Student: The target is a winged helix-turn-helix transcriptional regulator from Oceanipulchritudo coccoides.

Target sequence: MMRLLSHPERLKILCHLGVEGELNVGEILKRIPLSGSALSQHLAKLRKEGLVQTRKDRQTIYYRVGREDVMEILATLHGLYCEN

Starting binder: MSEEEKEEKREILIQIVRKHIAGARKSGFDLDEDIPIIAQTILAEFARLTGSPDPEANIDKYSDYLEEIVRLIAEERPDAEIDKKAKEFLEAQQ

Folding the sequences together gives this model.
Amino acid sequence: MMRLLSHPERLKILCHLGVEGELNVGEILKRIPLSGSALSQHLAKLRKEGLVQTRKDRQTIYYRVGREDVMEILATLHGLYCEN
Amino acid sequence: MSEEEKEEKREILIQIVRKHIAGARKSGFDLDEDIPIIAQTILAEFARLTGSPDPEANIDKYSDYLEEIVRLIAEERPDAEIDKKAKEFLEAQQ
Repeated sequence: MMRLLSHPERLKILCHLGVEGELNVGEILKRIPLSGSALSQHLAKLRKEGLVQTRKDRQTIYYRVGREDVMEILATLHGLYCEN
Repeated sequence: MSEEEKEEKREILIQIVRKHIAGARKSGFDLDEDIPIIAQTILAEFARLTGSPDPEANIDKYSDYLEEIVRLIAEERPDAEIDKKAKEFLEAQQ
């Protein structure tokens, strides 16, 4: 949790995924003002840490929040971090 | 698309790929495992920078091209091989 709060961009990614369920990378880029390179690095870190999971539909990769405890924390923090 | 536009877009594409690879290496990223993720992010960024149509409708068509281009550049293959695959990608978008 402490590492997540020290990375506000990663928290915002998780918030959008938590609210919308699943998003592909193009959809995430439309919602968050990050370069493609920065987003790719954040998503890979989040996936490696188990905070997001991927699902493949044909070739398209979709991301979702990968842990229930993270979902509960996001629901608690929603108004403070996810909407800003 | 004119040959000058193809050349300009090819240079943009290769620059984007090199930035992604450099960033991935700094982050301790497993480049081989993460190539599909990197390729799809590049396709989205390339489409945004060049004004191309929504890449989500064409991910199935283009992912293999971008994955190969990423592999060629990450393995430091000769520029001629990279340029050939990048040209094939741009022609597939016609």

All structures and binding outcomes here are computed predictions, with no measurements behind them.

Briefly, what does Gln40Lys/Ala44Gly in the binder do to binding?

Tutor: It impairs predicted binding. Both mutations lie in helix 2, but neither this candidate nor the start docks convincingly, so contacts cannot explain why.

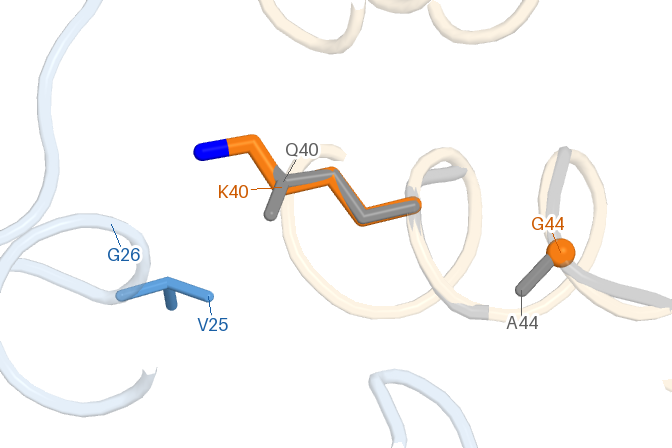
Gln40Lys/Ala44Gly near target Val25 and Gly26, with the old binder overlaid on the new pose, old side chains gray, new ones orange and target residues blue. These views use one predicted model apiece and draw its polar contacts as dashes; only those that persist from model to model count as bonds in the text.

Student: Does His20Asn, in helix 1, enhance binding?

Tutor: No, predicted binding is essentially unaltered, and the binder's placement stays uncertain.

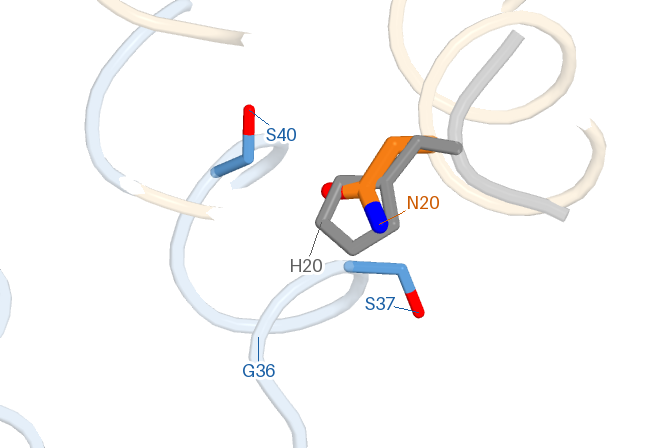
His20Asn near target Gly36, Ser37 and Ser40.

Student: Any benefit from Glu56Gln, in helix 3?

Tutor: None, it's a predicted liability. It removes a negative charge, but there is no reliable complex to show why that matters.

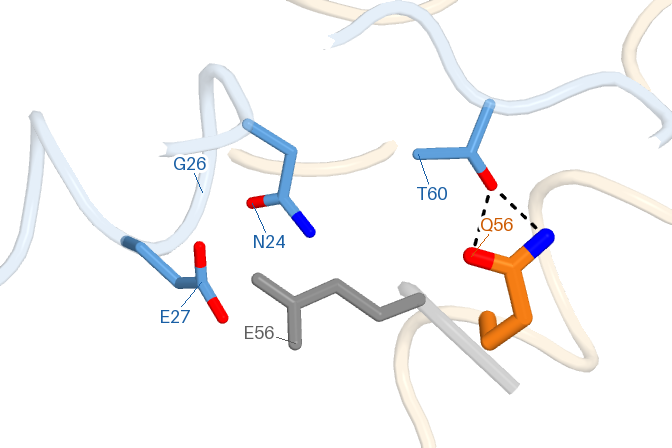
Glu56Gln near target Asn24, Gly26, Glu27 and Thr60.

Student: Does Lys19Arg/Ile37Ser/Gln40Leu make the binder stickier?

Tutor: No, it is predicted to be less sticky. With simultaneous changes in helices 1 and 2 and no settled docking, the cause is unclear.

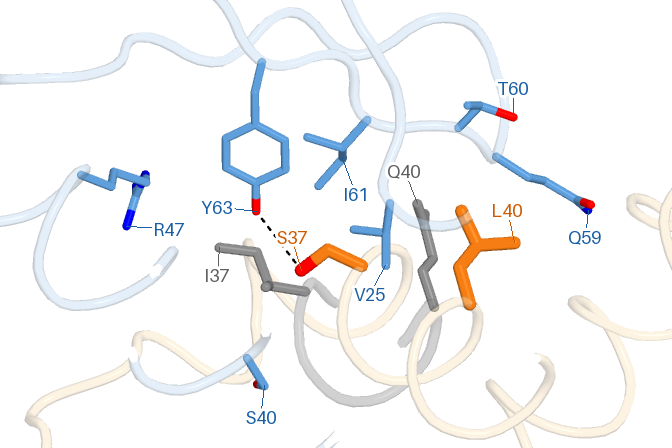
Gln40Leu and Ile37Ser near target Val25, Ile61 and Tyr63.

Student: Up, down or flat: how does Ile37Thr affect binding?

Tutor: Up, in the prediction, and a credible complex emerges. Binder Thr37, in helix 2, rests against target Tyr63 and hydrogen-bonds to it. Threonine keeps isoleucine's branching and adds a hydroxyl, which plausibly suits tyrosine. Serine also offers a hydroxyl, but its companion mutations obscure its effect. This candidate replaces the start as the working design.

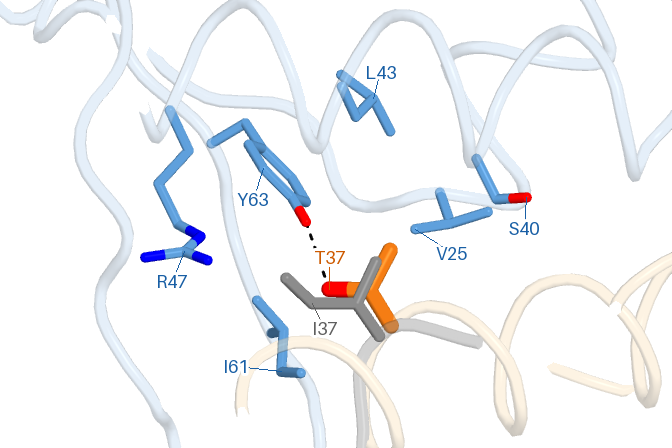
Ile37Thr near target Ser40, Leu43 and Tyr63.

Student: Compared with that working design, does Ala24Met improve binding?

Tutor: Yes, predicted binding improves, and it is kept. Alanine in helix 1 has no lasting contact, whereas the longer, flexible methionine reaches target Ser40 and Gln41, probably filling a gap. Binder His20 also gains a hydrogen bond to target Ser40, while binder Phe29 and Pro36 meet target Lys45 and Ile61, respectively.

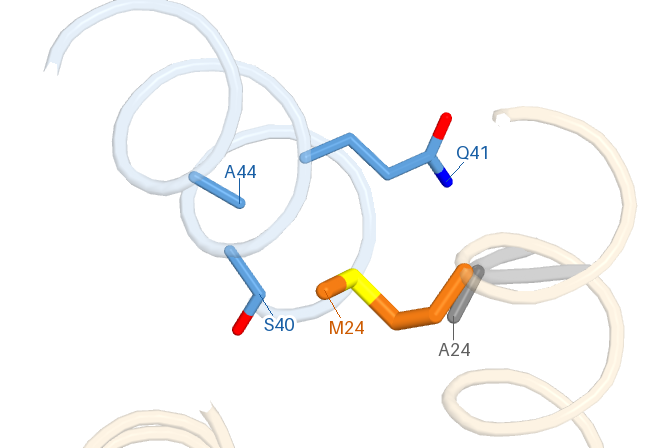
Ala24Met near target Ser40, Gln41 and Ala44.

Student: Briefly, Phe29Ala and binding?

Tutor: No appreciable predicted effect, so Phe29 stays. Its ring, in a binder loop, lies against target Gln41, Ala44, Lys45 and Lys48, while alanine only grazes that Ala44. Binder Ser27 also loses its hydrogen bond to target Gln41. The contacts don't explain why these losses cost so little.

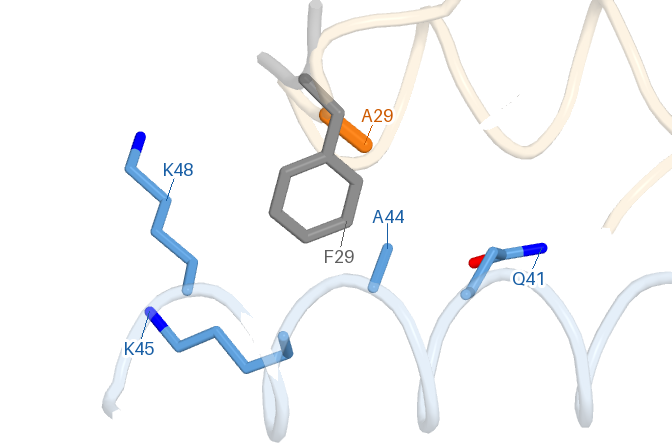
Phe29Ala near target Gln41, Ala44, Lys45 and Lys48.

Student: Does His20Val/Gly28Tyr/Thr41Trp enhance binding?

Tutor: No, it sharply reduces predicted binding, and the docking becomes unreliable. In the working design, binder His20 and Thr41 both touch target Gly36 and hydrogen-bond to target Ser40, while binder Gly28, in the loop, brushes target Lys48. Valine's side chain cannot hydrogen-bond, and the large rings may crowd the interface, but no mutation can be singled out.

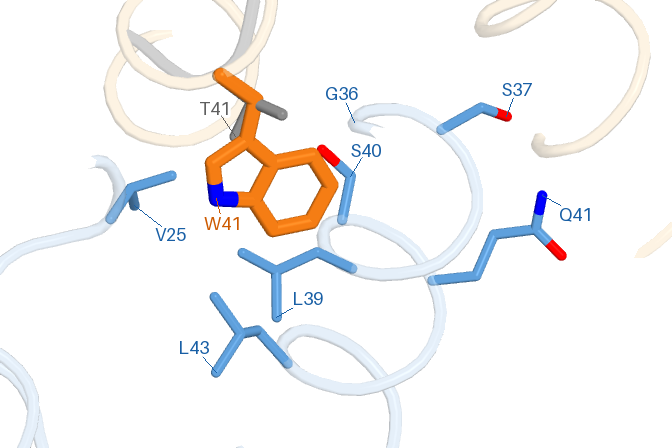
Thr41Trp overlaid on the earlier pose, near target Val25, Gly36 and Ser40.

Student: Any benefit from Glu33Arg/Ala44His, both in helix 2?

Tutor: None, the pair is a computed liability. Binder Glu33 forms a salt bridge with target Arg47, and arginine puts a like charge there instead. Binder His44 makes fuller contact than alanine with target Gly26 and Leu29, while binder Glu56 loses its contacts with target Gly26 and Glu27. Repulsion is a likely cause, though it isn't tested alone.

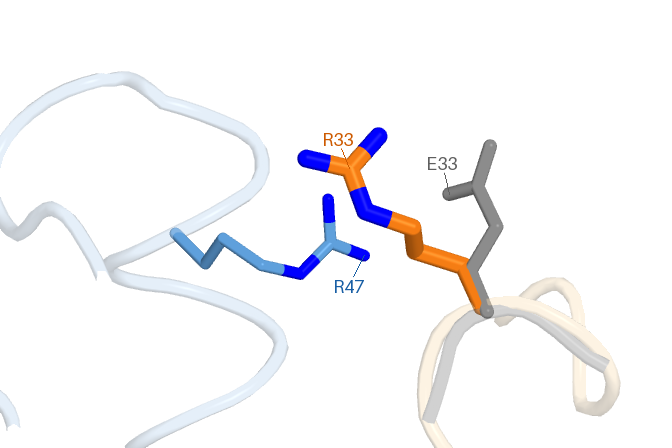
Glu33Arg beside target Arg47.

Student: Does Phe29Leu make the binder stickier?

Tutor: Yes, stickier as modelled, and it carries forward. Leucine keeps the ring's contacts with target Gln41, Ala44, Lys45 and Lys48. Binder Asp34 now meets target Ala44, although binder Thr41 leaves target Val25. Since alanine and phenylalanine perform alike, leucine's shape may matter more than sheer size.

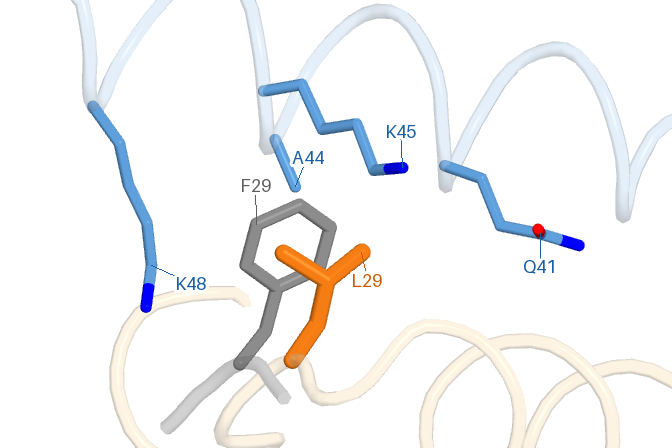
Phe29Leu near target Gln41, Ala44, Lys45 and Lys48.

Student: Up, down or flat for Asp34Glu/Pro36Gly/Gln40Asn?

Tutor: Up, by prediction, so all three join the working design. Binder Glu34 retains aspartate's salt bridge to target Arg47, and binder Gly36 gives up most of proline's contact with target Ile61. Binder Asn40 preserves the hydrogen bonds to the backbone of target Gln59 and Ile61, while its packing shifts from Ile61 to target Val25.

Binder Thr37 and Thr41 gain contact with target Ser40 and Val25, respectively, though binder Asp64 loses a hydrogen bond to target Gln59. Helix 2 may sit more snugly, but the credit belongs to the group.

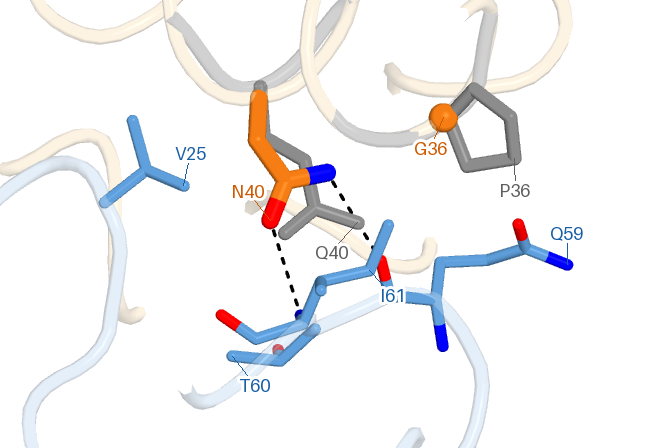
Gln40Asn and Pro36Gly near target Val25, Gln59, Thr60 and Ile61.

Student: Against the working design, does Ser63Ala improve binding?

Tutor: No, predicted binding is on a par, and serine stays. Either small side chain in helix 3 rests against target Gln59. Binder His20 gains a hydrogen bond to target Ser40, without evident benefit.

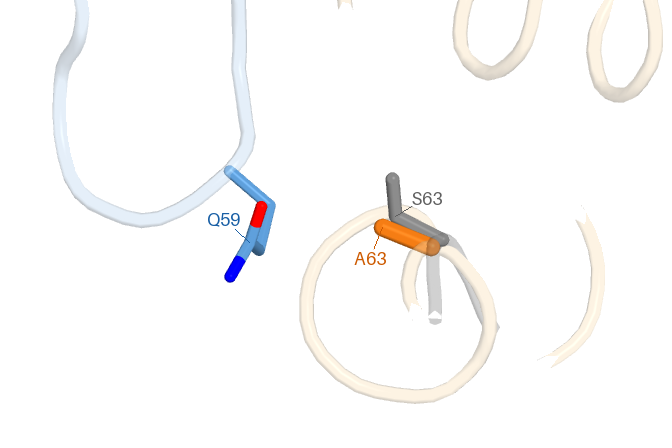
Ser63Ala beside target Gln59.

Student: In brief, what does His20Gln/Thr41Ala do?

Tutor: It improves predicted binding, and both are kept. Binder His20 hydrogen-bonds to the backbone of target Ser37, whereas glutamine bonds to target Ser40 and the backbone of target Gly36. Binder Ala41 still touches that glycine but gives up threonine's contacts with target Val25 and Ser40. Binder Asn40 gains packing against target Ile61, and binder Ser63 a hydrogen bond to target Gln59. Glutamine may take over threonine's bond to Ser40, though neither mutation is tested separately.

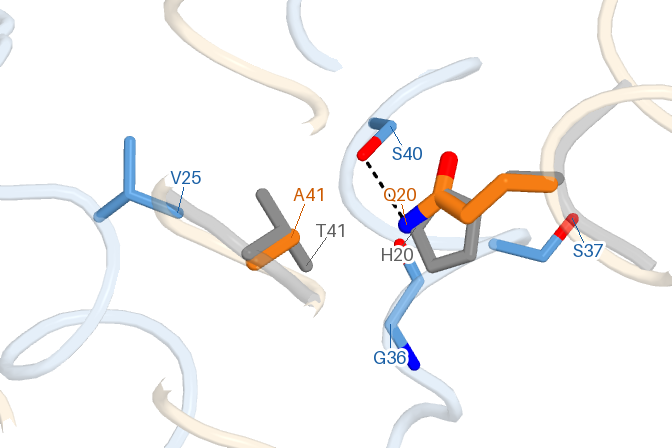
His20Gln/Thr41Ala near target Val25, Gly36, Ser37 and Ser40.

Student: Does Lys19Tyr/Asn40Leu/Ile59His enhance binding?

Tutor: No, predicted binding falls steeply, leaving no dependable complex. In the working design, binder Lys19 bonds through its backbone to target Ser37, and binder Ile59 lies against target Gln59 and Thr60. Leucine lacks the amide with which binder Asn40 holds the target backbone. That is a plausible cause, but the other mutations may contribute.

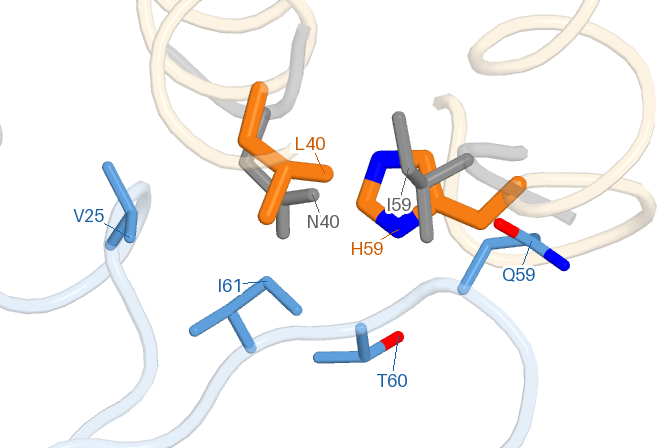
Asn40Leu and Ile59His overlaid on the earlier pose, near target Val25, Gln59, Thr60 and Ile61.

Student: Any benefit from Gly23Thr, in helix 1?

Tutor: No benefit and no harm are predicted, so glycine stays. Threonine settles against target Ser37 and Gln41, which glycine only skims, and the binder gains contacts with target Lys45. However, binder Lys19 and Ser27 lose their hydrogen bonds to target Ser37 and Gln41, perhaps cancelling the gain.

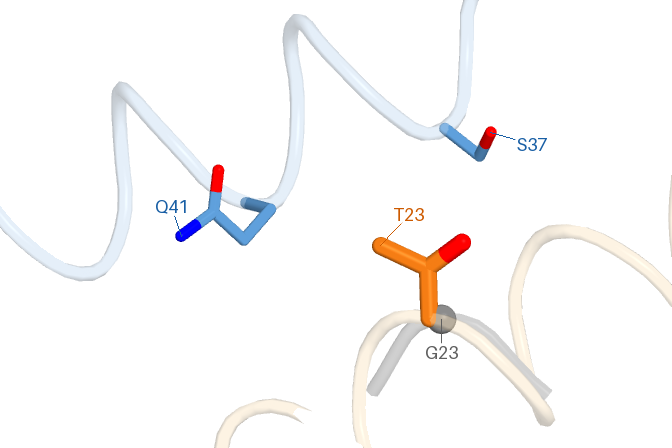
Gly23Thr near target Ser37 and Gln41.

Student: Does Gln20Trp make the binder stickier?

Tutor: No, far less sticky in the prediction, with no trustworthy docking. Glutamine's slim amide hydrogen-bonds to target Gly36 and Ser40. A bulky indole probably cannot fit so close to that helix or reproduce those bonds.

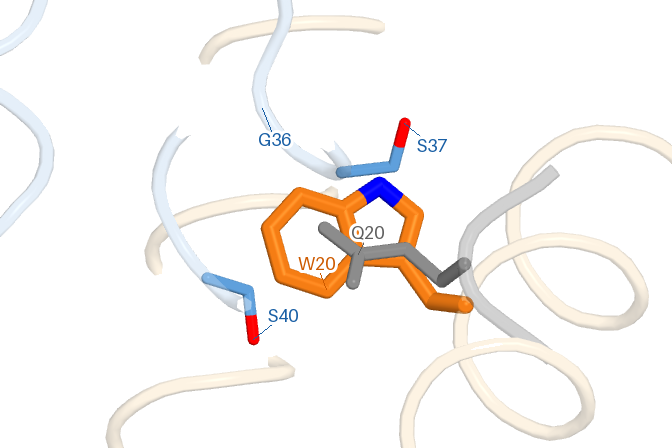
Gln20Trp near target Gly36, Ser37 and Ser40.

Student: Up, down or flat for Glu56Lys?

Tutor: Flat, as computed, so it isn't adopted. Binder Glu56 sits near the like-charged target Glu27, while lysine lightly brushes target Asn24, Thr60 and Tyr62. Any relief from repulsion may be offset by binder Ser63 losing its hydrogen bond to target Gln59.

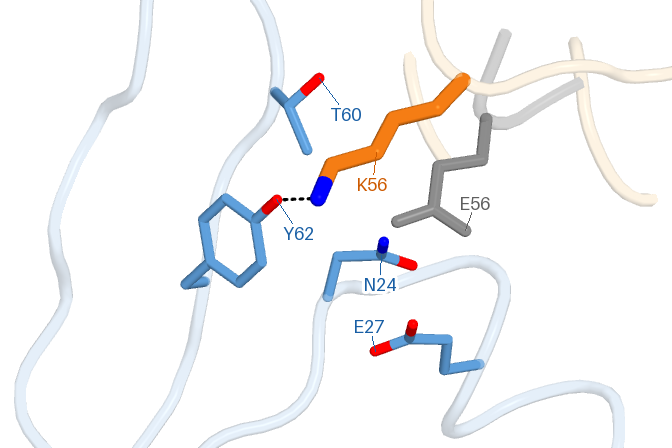
Glu56Lys near target Asn24, Glu27, Thr60 and Tyr62.

Student: Does Arg48Ala improve on the working design?

Tutor: No, expected binding is on a par, and arginine stays. This helix 2 residue only grazes target Leu29 and Leu34, and alanine has no persistent contact, so there seems little to lose.

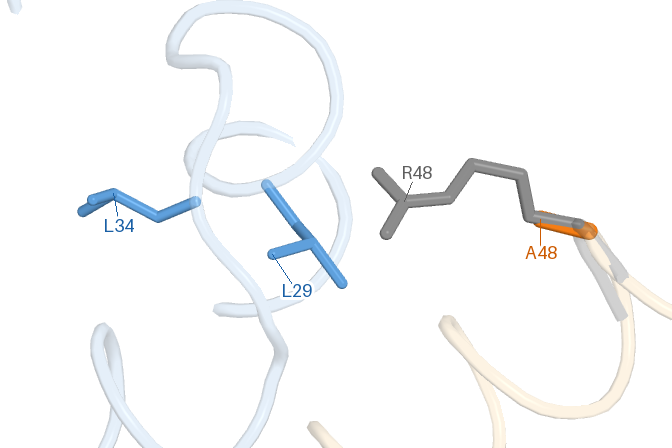
Arg48Ala near target Leu29 and Leu34.

Student: Briefly, Glu34Gln/Glu56Asn and binding?

Tutor: It greatly impairs predicted binding, and the binder's placement becomes uncertain. Neutralizing binder Glu34 removes the charge behind its salt bridge to target Arg47, which may explain the loss. Yet position 56, near target Glu27, cannot be cleared: lysine is tolerated there, but glutamine hurts the starting design.

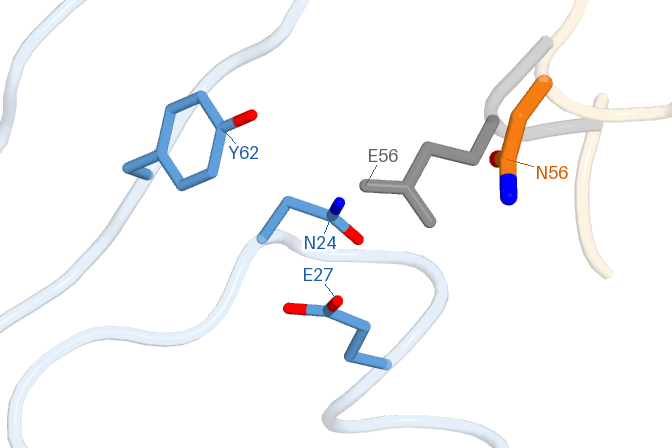
Glu56Asn overlaid on the earlier pose, near target Asn24, Glu27 and Tyr62.

Student: Which design is best overall?

Tutor: The one carrying His20Gln/Ala24Met/Phe29Leu/Asp34Glu/Pro36Gly/Ile37Thr/Gln40Asn/Thr41Ala. It is predicted to bind far better than the start, with a confidently modelled interface.

Final sequence: MSEEEKEEKREILIQIVRKQIAGMRKSGLDLDEEIGTIANAILAEFARLTGSPDPEANIDKYSDYLEEIVRLIAEERPDAEIDKKAKEFLEAQQ

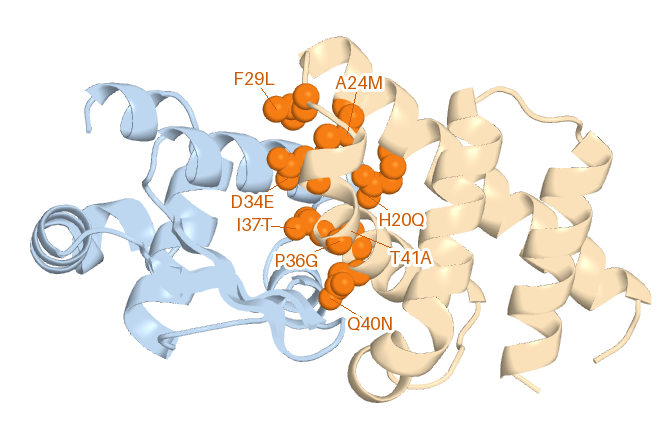
The final complex, with the target pale blue, the binder pale orange and side chains that differ from the start as orange spheres.

Student: What does this target want from a binder?

Tutor: The predictions favor a small, branched, hydroxyl-bearing threonine at binder position 37 beside target Tyr63, a flexible methionine at 24 against target Ser40, and a medium-sized leucine at 29 along target Gln41, Ala44 and Lys48. Each helps as a single mutation.

With evidence from grouped mutations, they also favor acids at binder positions 33 and 34 facing target Arg47, an amide at 40 for the backbone of target Gln59 and Ile61, and glutamine at 20 paired with a small alanine at 41 near target Gly36. Binder Ile59 and Ser63 add contact with target Gln59.

They argue against tryptophan at binder position 20 and, less directly, against bulk at 41, losing the amide at 40, or removing negative charge opposite target Arg47. Extra contact alone, as at binder position 23, need not improve predicted binding when existing hydrogen bonds are lost.